Substitutions in a minibinder against a Segetibacter gamma-glutamylcyclotransferase

A tryptophan on one of the target's helices marks this site, with tyrosines and a stretch of acidic side chains nearby. The target is a gamma-glutamylcyclotransferase from Segetibacter, and the binder is a helical miniprotein of 75 residues.

Target sequence: MNSNITRLFVYGTLRRGFHNPAYKYISKHFVEVGEAQVKGKLYDLGEYPGAVATDEESFVKGELYELKEAGEFEWVIEQLDDYEGLNPEEGEAPLYKRQSVEVRFNDQRFQAWIYWYNGNISENALIPSGDYFDSITTKST

Starting binder: DDDDDDDSPAGRRRRIFRRYVRRKLRKALRKLDGFDDDADAEDLADAIMDALPDDEQMFELLDILRELEEVLEQQ

Predicted structure:
């Protein structure tokens, strides 16, 4: 389960409804499969969230996407990788790292790509529900 | 100070992505007639990058540059 994976799980500002202009690139190349979740912990980093993998029974909520044209994967993912800061300046650590993960969608399980946060986190920044929308609504309302 | 004090993850991501887009743009410009000189491609790439307002347009530019390169390679 590696180079054949053309599904993407997004949990942050690339989700539908965050009004990020970059979402139009997601919607251009992918079809939304639906709301889904992965095992992990979600943290509020200020302008956007970061998820990390966990062995605990904790879930990150997000959206599962499927690439419209499988032949486009290498191009599309290269752009997204750079957008997510995987190719920093020499001597800097990547902001995120891309890995495959098991995604739970309804009663089914799929392999998809996820961008795990690769920086420092504080447990005070934990979003207990695993849903970034809850962090935004708490700050606003 | 304000112009270059954004060492946050968000600021770093924006710089990394903009650098990538600019590099792709410069490479594509060098394949066009009249842009054999690195300085000309650099100047035009800078002007184009300054005119792009957001990430949507940068992604659109990247897809356009890919299509352009495919056409030029078929020549």
């Amino acid at each position: 389960m590696n180079s054949n994976i053309t599904r993407l799980f997004v949990y942050g500002t690339l989700r539908r409804g965050f009004h990020n202009p970059a979402y139009k690139y997601i919607s251009k190349h992918f079809v939304e499969v639906g709301e889904a979740q992965v095992k992990g912990k979600l943290y509020d980093l200020g302008e956007y969230p970061g998820a990390v993998a966990t062995d605990e029974e904790s879930f990150v909520k997000g959206e599962l996407y499927e690439l419209k044209e499988a032949g486009e994967f290498e191009w599309v993912i290269e752009q997204l990788d750079d957008y997510e800061g995987l190719n920093p300046e020499e001597g800097e650590a990547p902001l995120y790292k891309r890995q495959s993960v098991e995604v739970r969608f309804n009663d089914q399980r799929f392999q998809a790509w996820i961008y795990w946060y690769n920086g420092n986190i504080s447990e005070n920044a934990l979003i207990p529900s695993g849903d970034y929308f809850d962090s935004i609504t708490t700050k606003s309302t | 100070d304000d112009d270059d004090d954004d060492d946050s993850p968000a600021g770093r991501r924006r710089r990394i992505f903009r650098r990538y887009v600019r590099r792709k743009l410069r490479k594509a410009l060098r394949k066009l007639d009249g842009f054999d000189d690195d300085a000309d491609a650099e100047d035009l790439a800078d002007a184009i990058m300054d005119a792009l307002p957001d990430d949507e347009q940068m992604f659109e530019l990247l897809d356009i540059l890919r299509e352009l390169e495919e056409v030029l390679e078929q020549q």

Every structure and binding effect here is computed, and none is measured. In the starting model, the binder's first helix runs along target E78 to L95 and reaches Y48. Its third helix lies against target P21 to H29 and the tryptophan, W75. Each candidate is made from the best design so far, the incumbent, and compared with it.

1. The D63E variant is predicted to bind the target less well. Binder D63 hydrogen-bonds to target Y25, H29 and W75 and forms a salt bridge with K28. Glutamate, one methylene longer, keeps H29 and W75 but lets go of Y25 and K28, and binder E60 loses K28 too. In this setting the extra reach seems to misplace the carboxylate, so aspartate stays.

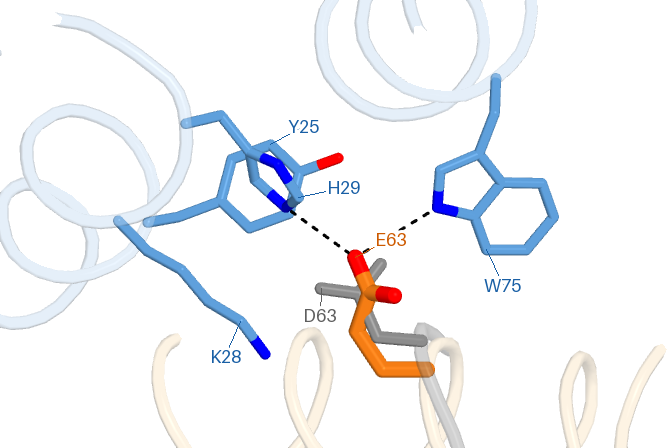
D63E beside target Y25, K28, H29 and W75, with the old side chain gray, the new one orange and target residues blue. The close-ups each come from a single predicted structure, whose polar contacts are dashed; a bond that most other predictions lack is treated as absent in the text.

2. The R13I mutant should bind about as well as the incumbent. Binder R13, in the first helix, lies against target Y48 and Y83 and pairs with E84. Isoleucine gives these up for a hydrophobic contact with target L95. The exchange looks roughly even, and it is not adopted.

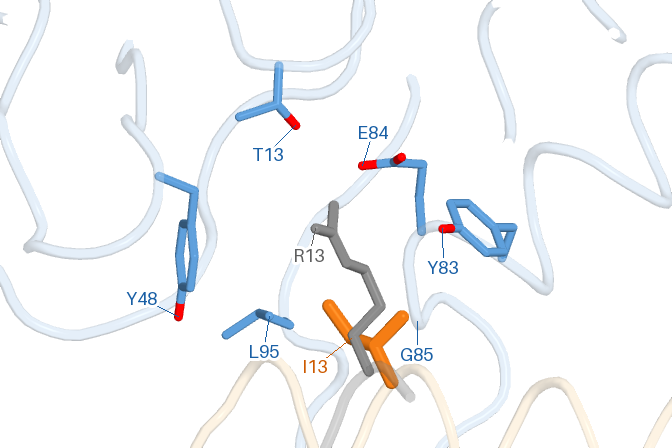
R13I with target Y48, Y83, E84 and L95.

3. For R66Q, predicted affinity falls far below the incumbent's. Binder R66, in the third helix, rests on target W75 and forms a salt bridge with E72. With neutral glutamine, the model cannot place the binder reliably. There are no new contacts to read, but the missing charge is a reasonable suspect.

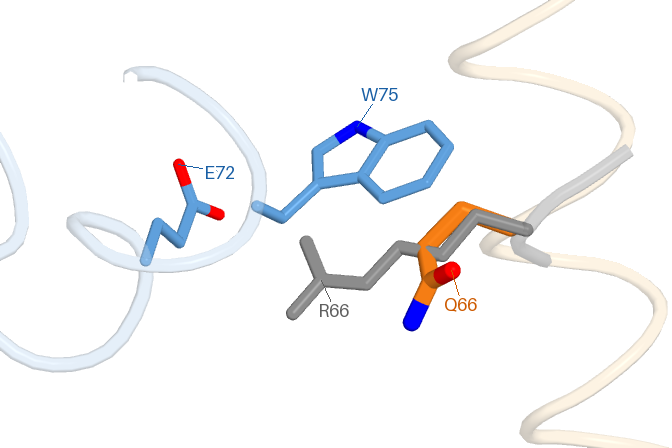
R66Q with target E72 and W75.

4. R66E is also a much worse binder by prediction, again without a dependable pose. It would put a carboxylate where arginine meets target E72, presumably turning attraction into repulsion. Arginine stays.

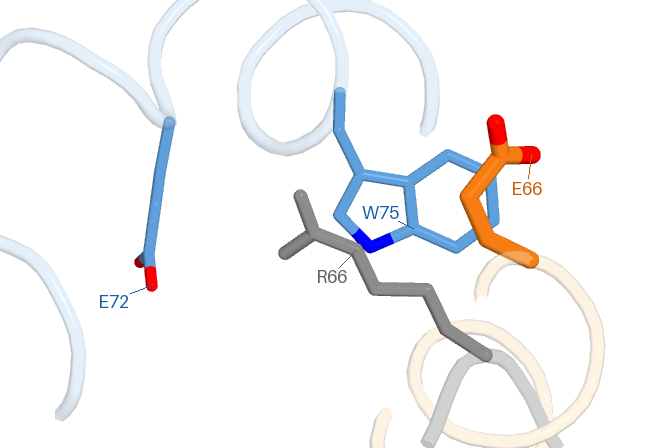
R66E with target E72 and W75.

5. Carrying R66K, the binder is expected to form a stronger interaction, and this candidate becomes the incumbent. Lysine still lies against target W75, though the E72 salt bridge is absent from this model. Farther off, binder R13, I16 and D55 pick up target G85, E89 and P21, while A10 and R12 shed contacts. Taken with glutamine and glutamate, this suggests that position 66 needs a positive charge. The local contacts do not explain why lysine beats arginine.

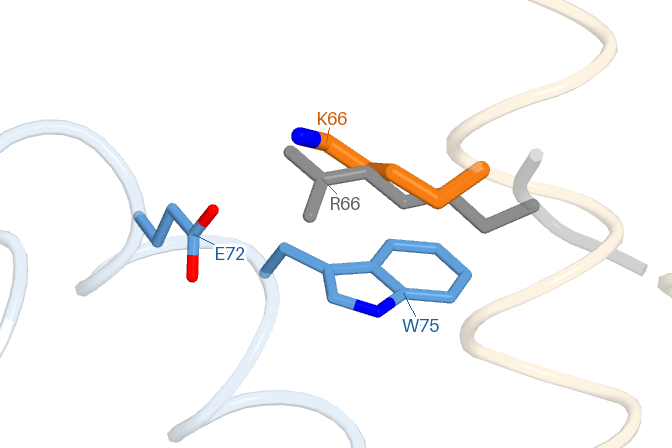
R66K with target E72 and W75.

6. With F17L, the binder is predicted to bind far less strongly. Binder F17, in the first helix, presses its ring against target D82 and Y83. Leucine is hydrophobic too, but smaller and not flat, and the model finds no trustworthy arrangement of the complex.

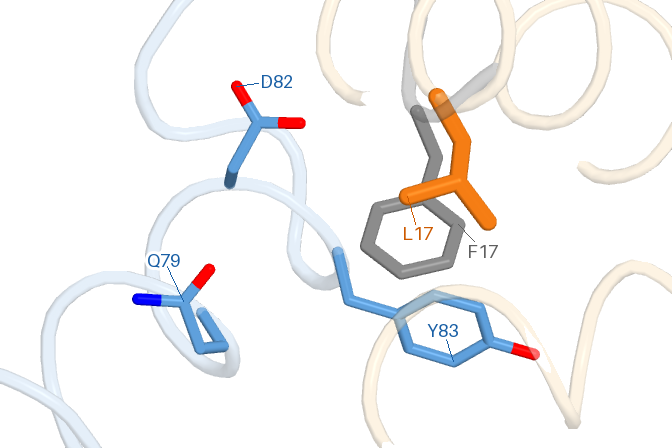
F17L, laid onto the earlier design's pose, with target Q79, D82 and Y83.

7. The F17N variant is likewise predicted to bind much worse, and its placement is just as uncertain. Asparagine offers a small polar group to target D82 and Y83. Since neither replacement serves, the broad aromatic face is probably what matters, and phenylalanine remains.

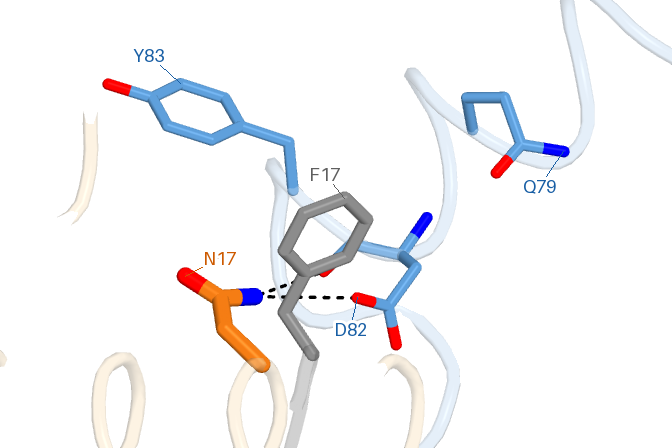
F17N with target Q79, D82 and Y83.

8. The R12L mutant should bind less avidly than the incumbent. Binder R12, in the first helix, now only grazes target E92, and leucine does the same, so the contacts do not explain the loss. Longer-range attraction to this acidic loop may contribute. Arginine is kept.

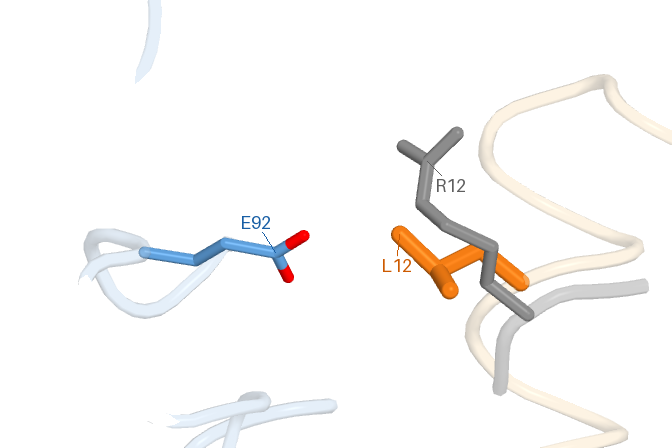
R12L with target E92.

9. L62I brings a large decline in predicted affinity and is set aside. At this third-helix position, both isomers touch target W75 and Q79. Elsewhere, binder R13 trades target G85 for Y83, binder K24 gains W75, and binder I16 and E56 lose E89 and P21. Isoleucine branches close to the backbone and may seat the helix differently, though the contacts hardly account for so large an effect.

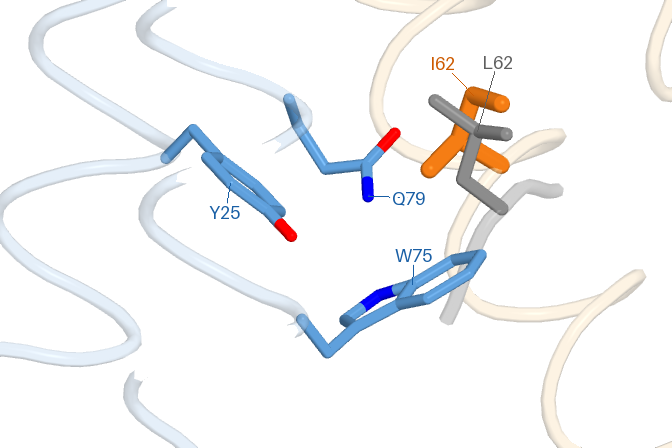
L62I with target Y25, W75 and Q79.

10. D63Y is, by prediction, a far worse binder. Tyrosine leans on target W75 but abandons aspartate's hydrogen bonds to Y25, H29 and W75 and its salt bridge with K28. Binder Y20 also loses its hydrogen bond to target E78. A bulky neutral ring seems a poor substitute for a carboxylate in this polar cluster, and it is dropped.

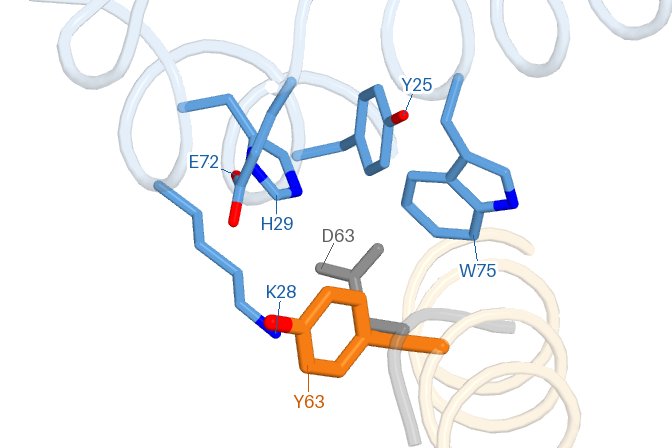
D63Y with target Y25, K28, H29, E72 and W75.

11. Carrying K24R, the binder forms a weaker predicted interaction. Binder K24, in the first helix, pairs with target E78; arginine preserves that and also touches W75. Neighbouring contacts reshuffle, with binder Y20 no longer resting against target E78. The larger headgroup may crowd its neighbour, and lysine is retained.

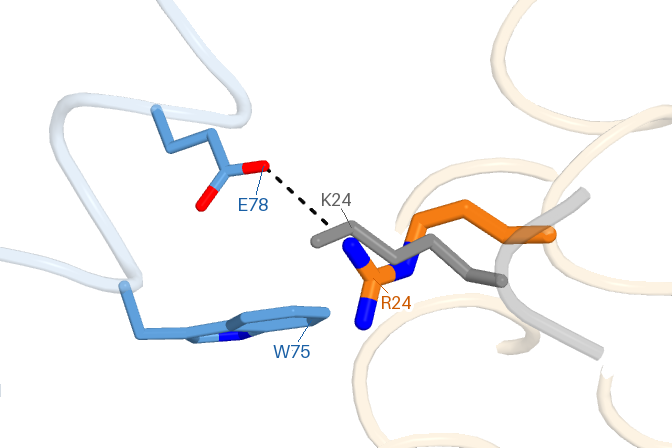
Binder K24R with target W75 and E78.

12. With R13L, the binder should bind about as strongly as before. In this incumbent, binder R13 touches target E84, G85 and L95 and forms a salt bridge with E84. Leucine keeps only L95, and binder I16 and F17 lose some contacts. As with isoleucine, the salt bridge appears dispensable, but there is no gain to carry forward.

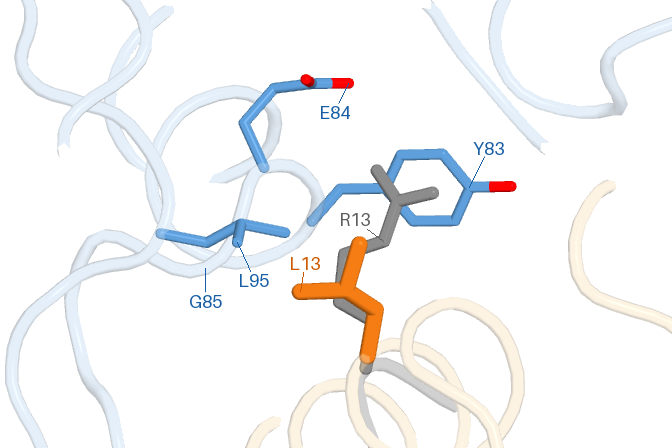
R13L with target Y83, E84, G85 and L95.

13. The R13K variant shows no real gain or loss in predicted binding, so arginine stays. Lysine preserves both the salt bridge to target E84 and the contact with L95. Charged and aliphatic residues fare alike here, perhaps because each can lay some hydrocarbon against L95.

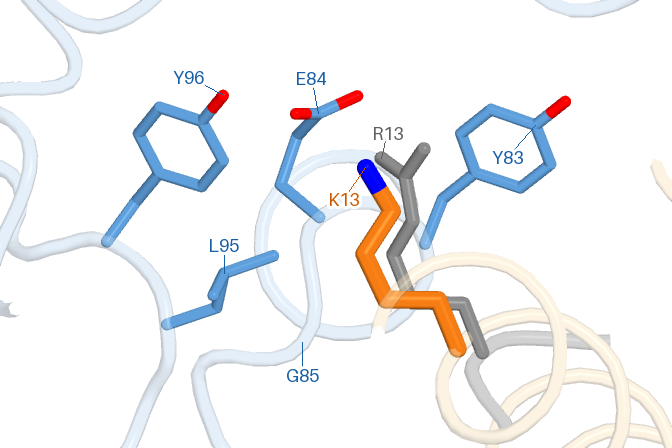
R13K with target E84, G85, L95 and Y96.

14. The L44I mutant is expected to bind less avidly and is not kept. Binder position 44 is in the second helix, and neither residue makes a lasting contact with the target, so the interface offers no explanation. Isoleucine may disturb the binder's own helical packing.

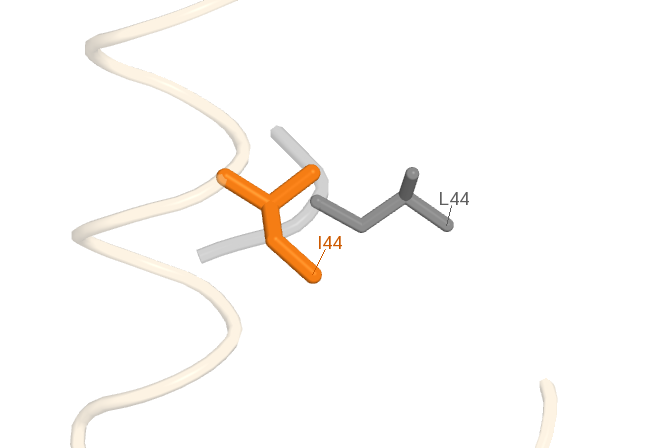
L44I, with no target residue close enough to be drawn.

15. Y20R improves predicted affinity and becomes the incumbent, with K66 carried along. Binder Y20, in the first helix, hydrogen-bonds to target E78 and Q79 and lies against D82. Arginine forms salt bridges with both E78 and D82 and reaches N87, while binder K24 takes up a hydrogen bond to Q79. A long cation plausibly suits these neighbouring carboxylates better than a phenol does.

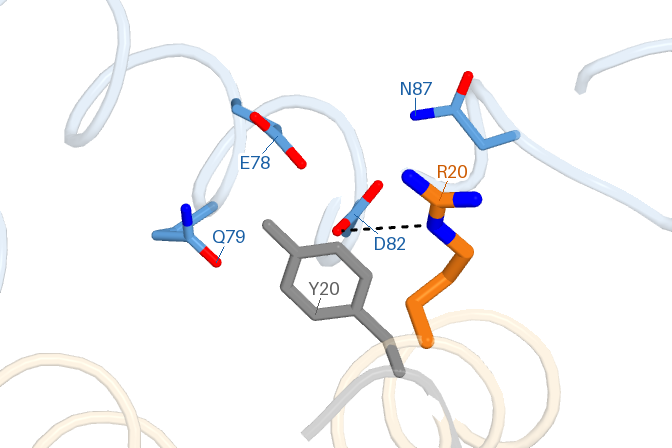
Y20R with target E78, Q79, D82 and N87.

16. K24Q gives a much worse binder in the prediction. Binder K24 now pairs with target E78 and D82 and hydrogen-bonds to Q79, whereas glutamine merely brushes W75 and Q79. The charge seems important, and the earlier arginine result suggests that shape counts as well. Lysine stays.

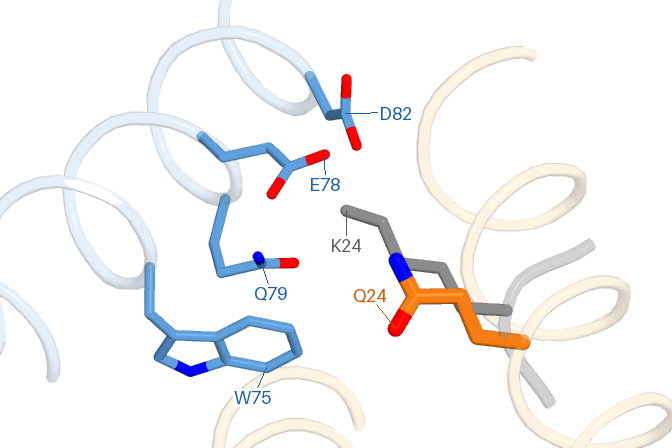
Binder K24Q with target W75, E78, Q79 and D82.

17. Carrying D63E, now alongside R20 and K66, the binder forms a stronger predicted interaction and becomes the incumbent. Glutamate again gives up target Y25 and keeps the H29 hydrogen bond, but this time it holds the K28 salt bridge and lies along that lysine. Binder R23 gains a salt bridge to target E89, and binder R13 trades E84 for a hydrogen bond to the Y83 backbone. The same substitution hurt the starting design, so its value depends on the background, though we cannot tell whether R20, K66 or both make the difference.

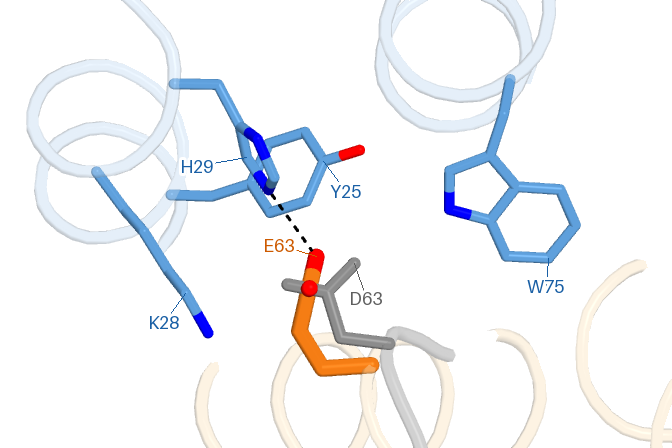
D63E with target Y25, K28, H29 and W75.

18. With D54T, the binder is predicted to bind about as strongly, and the incumbent stands. In this background, neither residue at this binder loop position holds a contact with the target. Binder R13 and E56 pick up target E84 and P21, to no evident benefit.

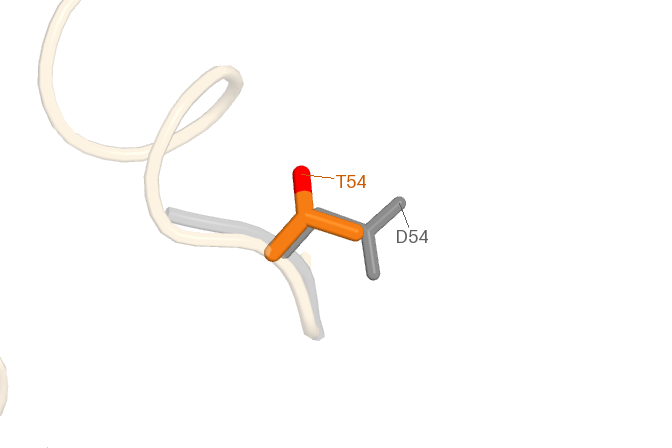
D54T, with no target residue near enough to be drawn.

The best design overall is candidate 17, carrying Y20R, D63E and R66K. It is predicted to bind far better than the starting design, and its interface is modelled with confidence.

Final binder: DDDDDDDSPAGRRRRIFRRRVRRKLRKALRKLDGFDDDADAEDLADAIMDALPDDEQMFELLEILKELEEVLEQQ

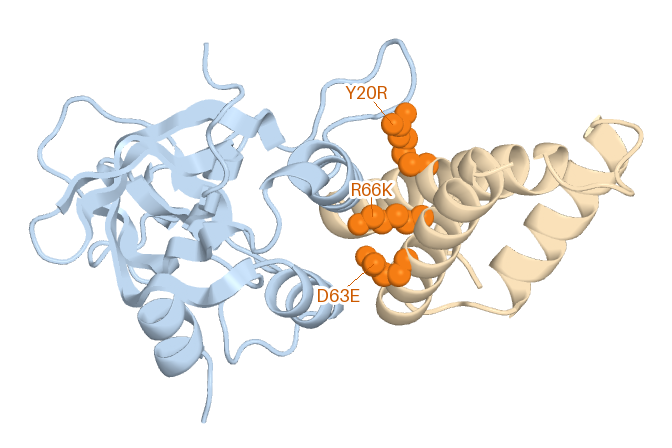
The final complex, with the target pale blue, the binder pale orange and the side chains that differ from the start as orange spheres.

From the first helix, the predictions favor positive charge facing the target's acidic stretch: arginine at binder 20 and lysine at 24, both paired with target E78 and D82. Binder R19 and R23 meet target E89, though neither is varied here. They also favor phenylalanine at binder 17 against target Y83, and arginine over leucine at 12. Binder positions 13 and 54 tolerate the substitutions tried.

From the third helix, they favor leucine at binder 62 and a cation at 66, preferably lysine, both against target W75; in the final model K66 also pairs with target E72. Binder 63 calls for a carboxylate facing target K28 and H29, with glutamate preferred in the background containing R20 and K66. Binder F59, untested, covers target A22, Y25 and Y83. The predictions argue against removing the positive charge at binder 24 or 66, enlarging 24 to arginine, losing the ring at 17, placing tyrosine at 63, or swapping leucine for isoleucine at 62 or even at 44, away from the interface.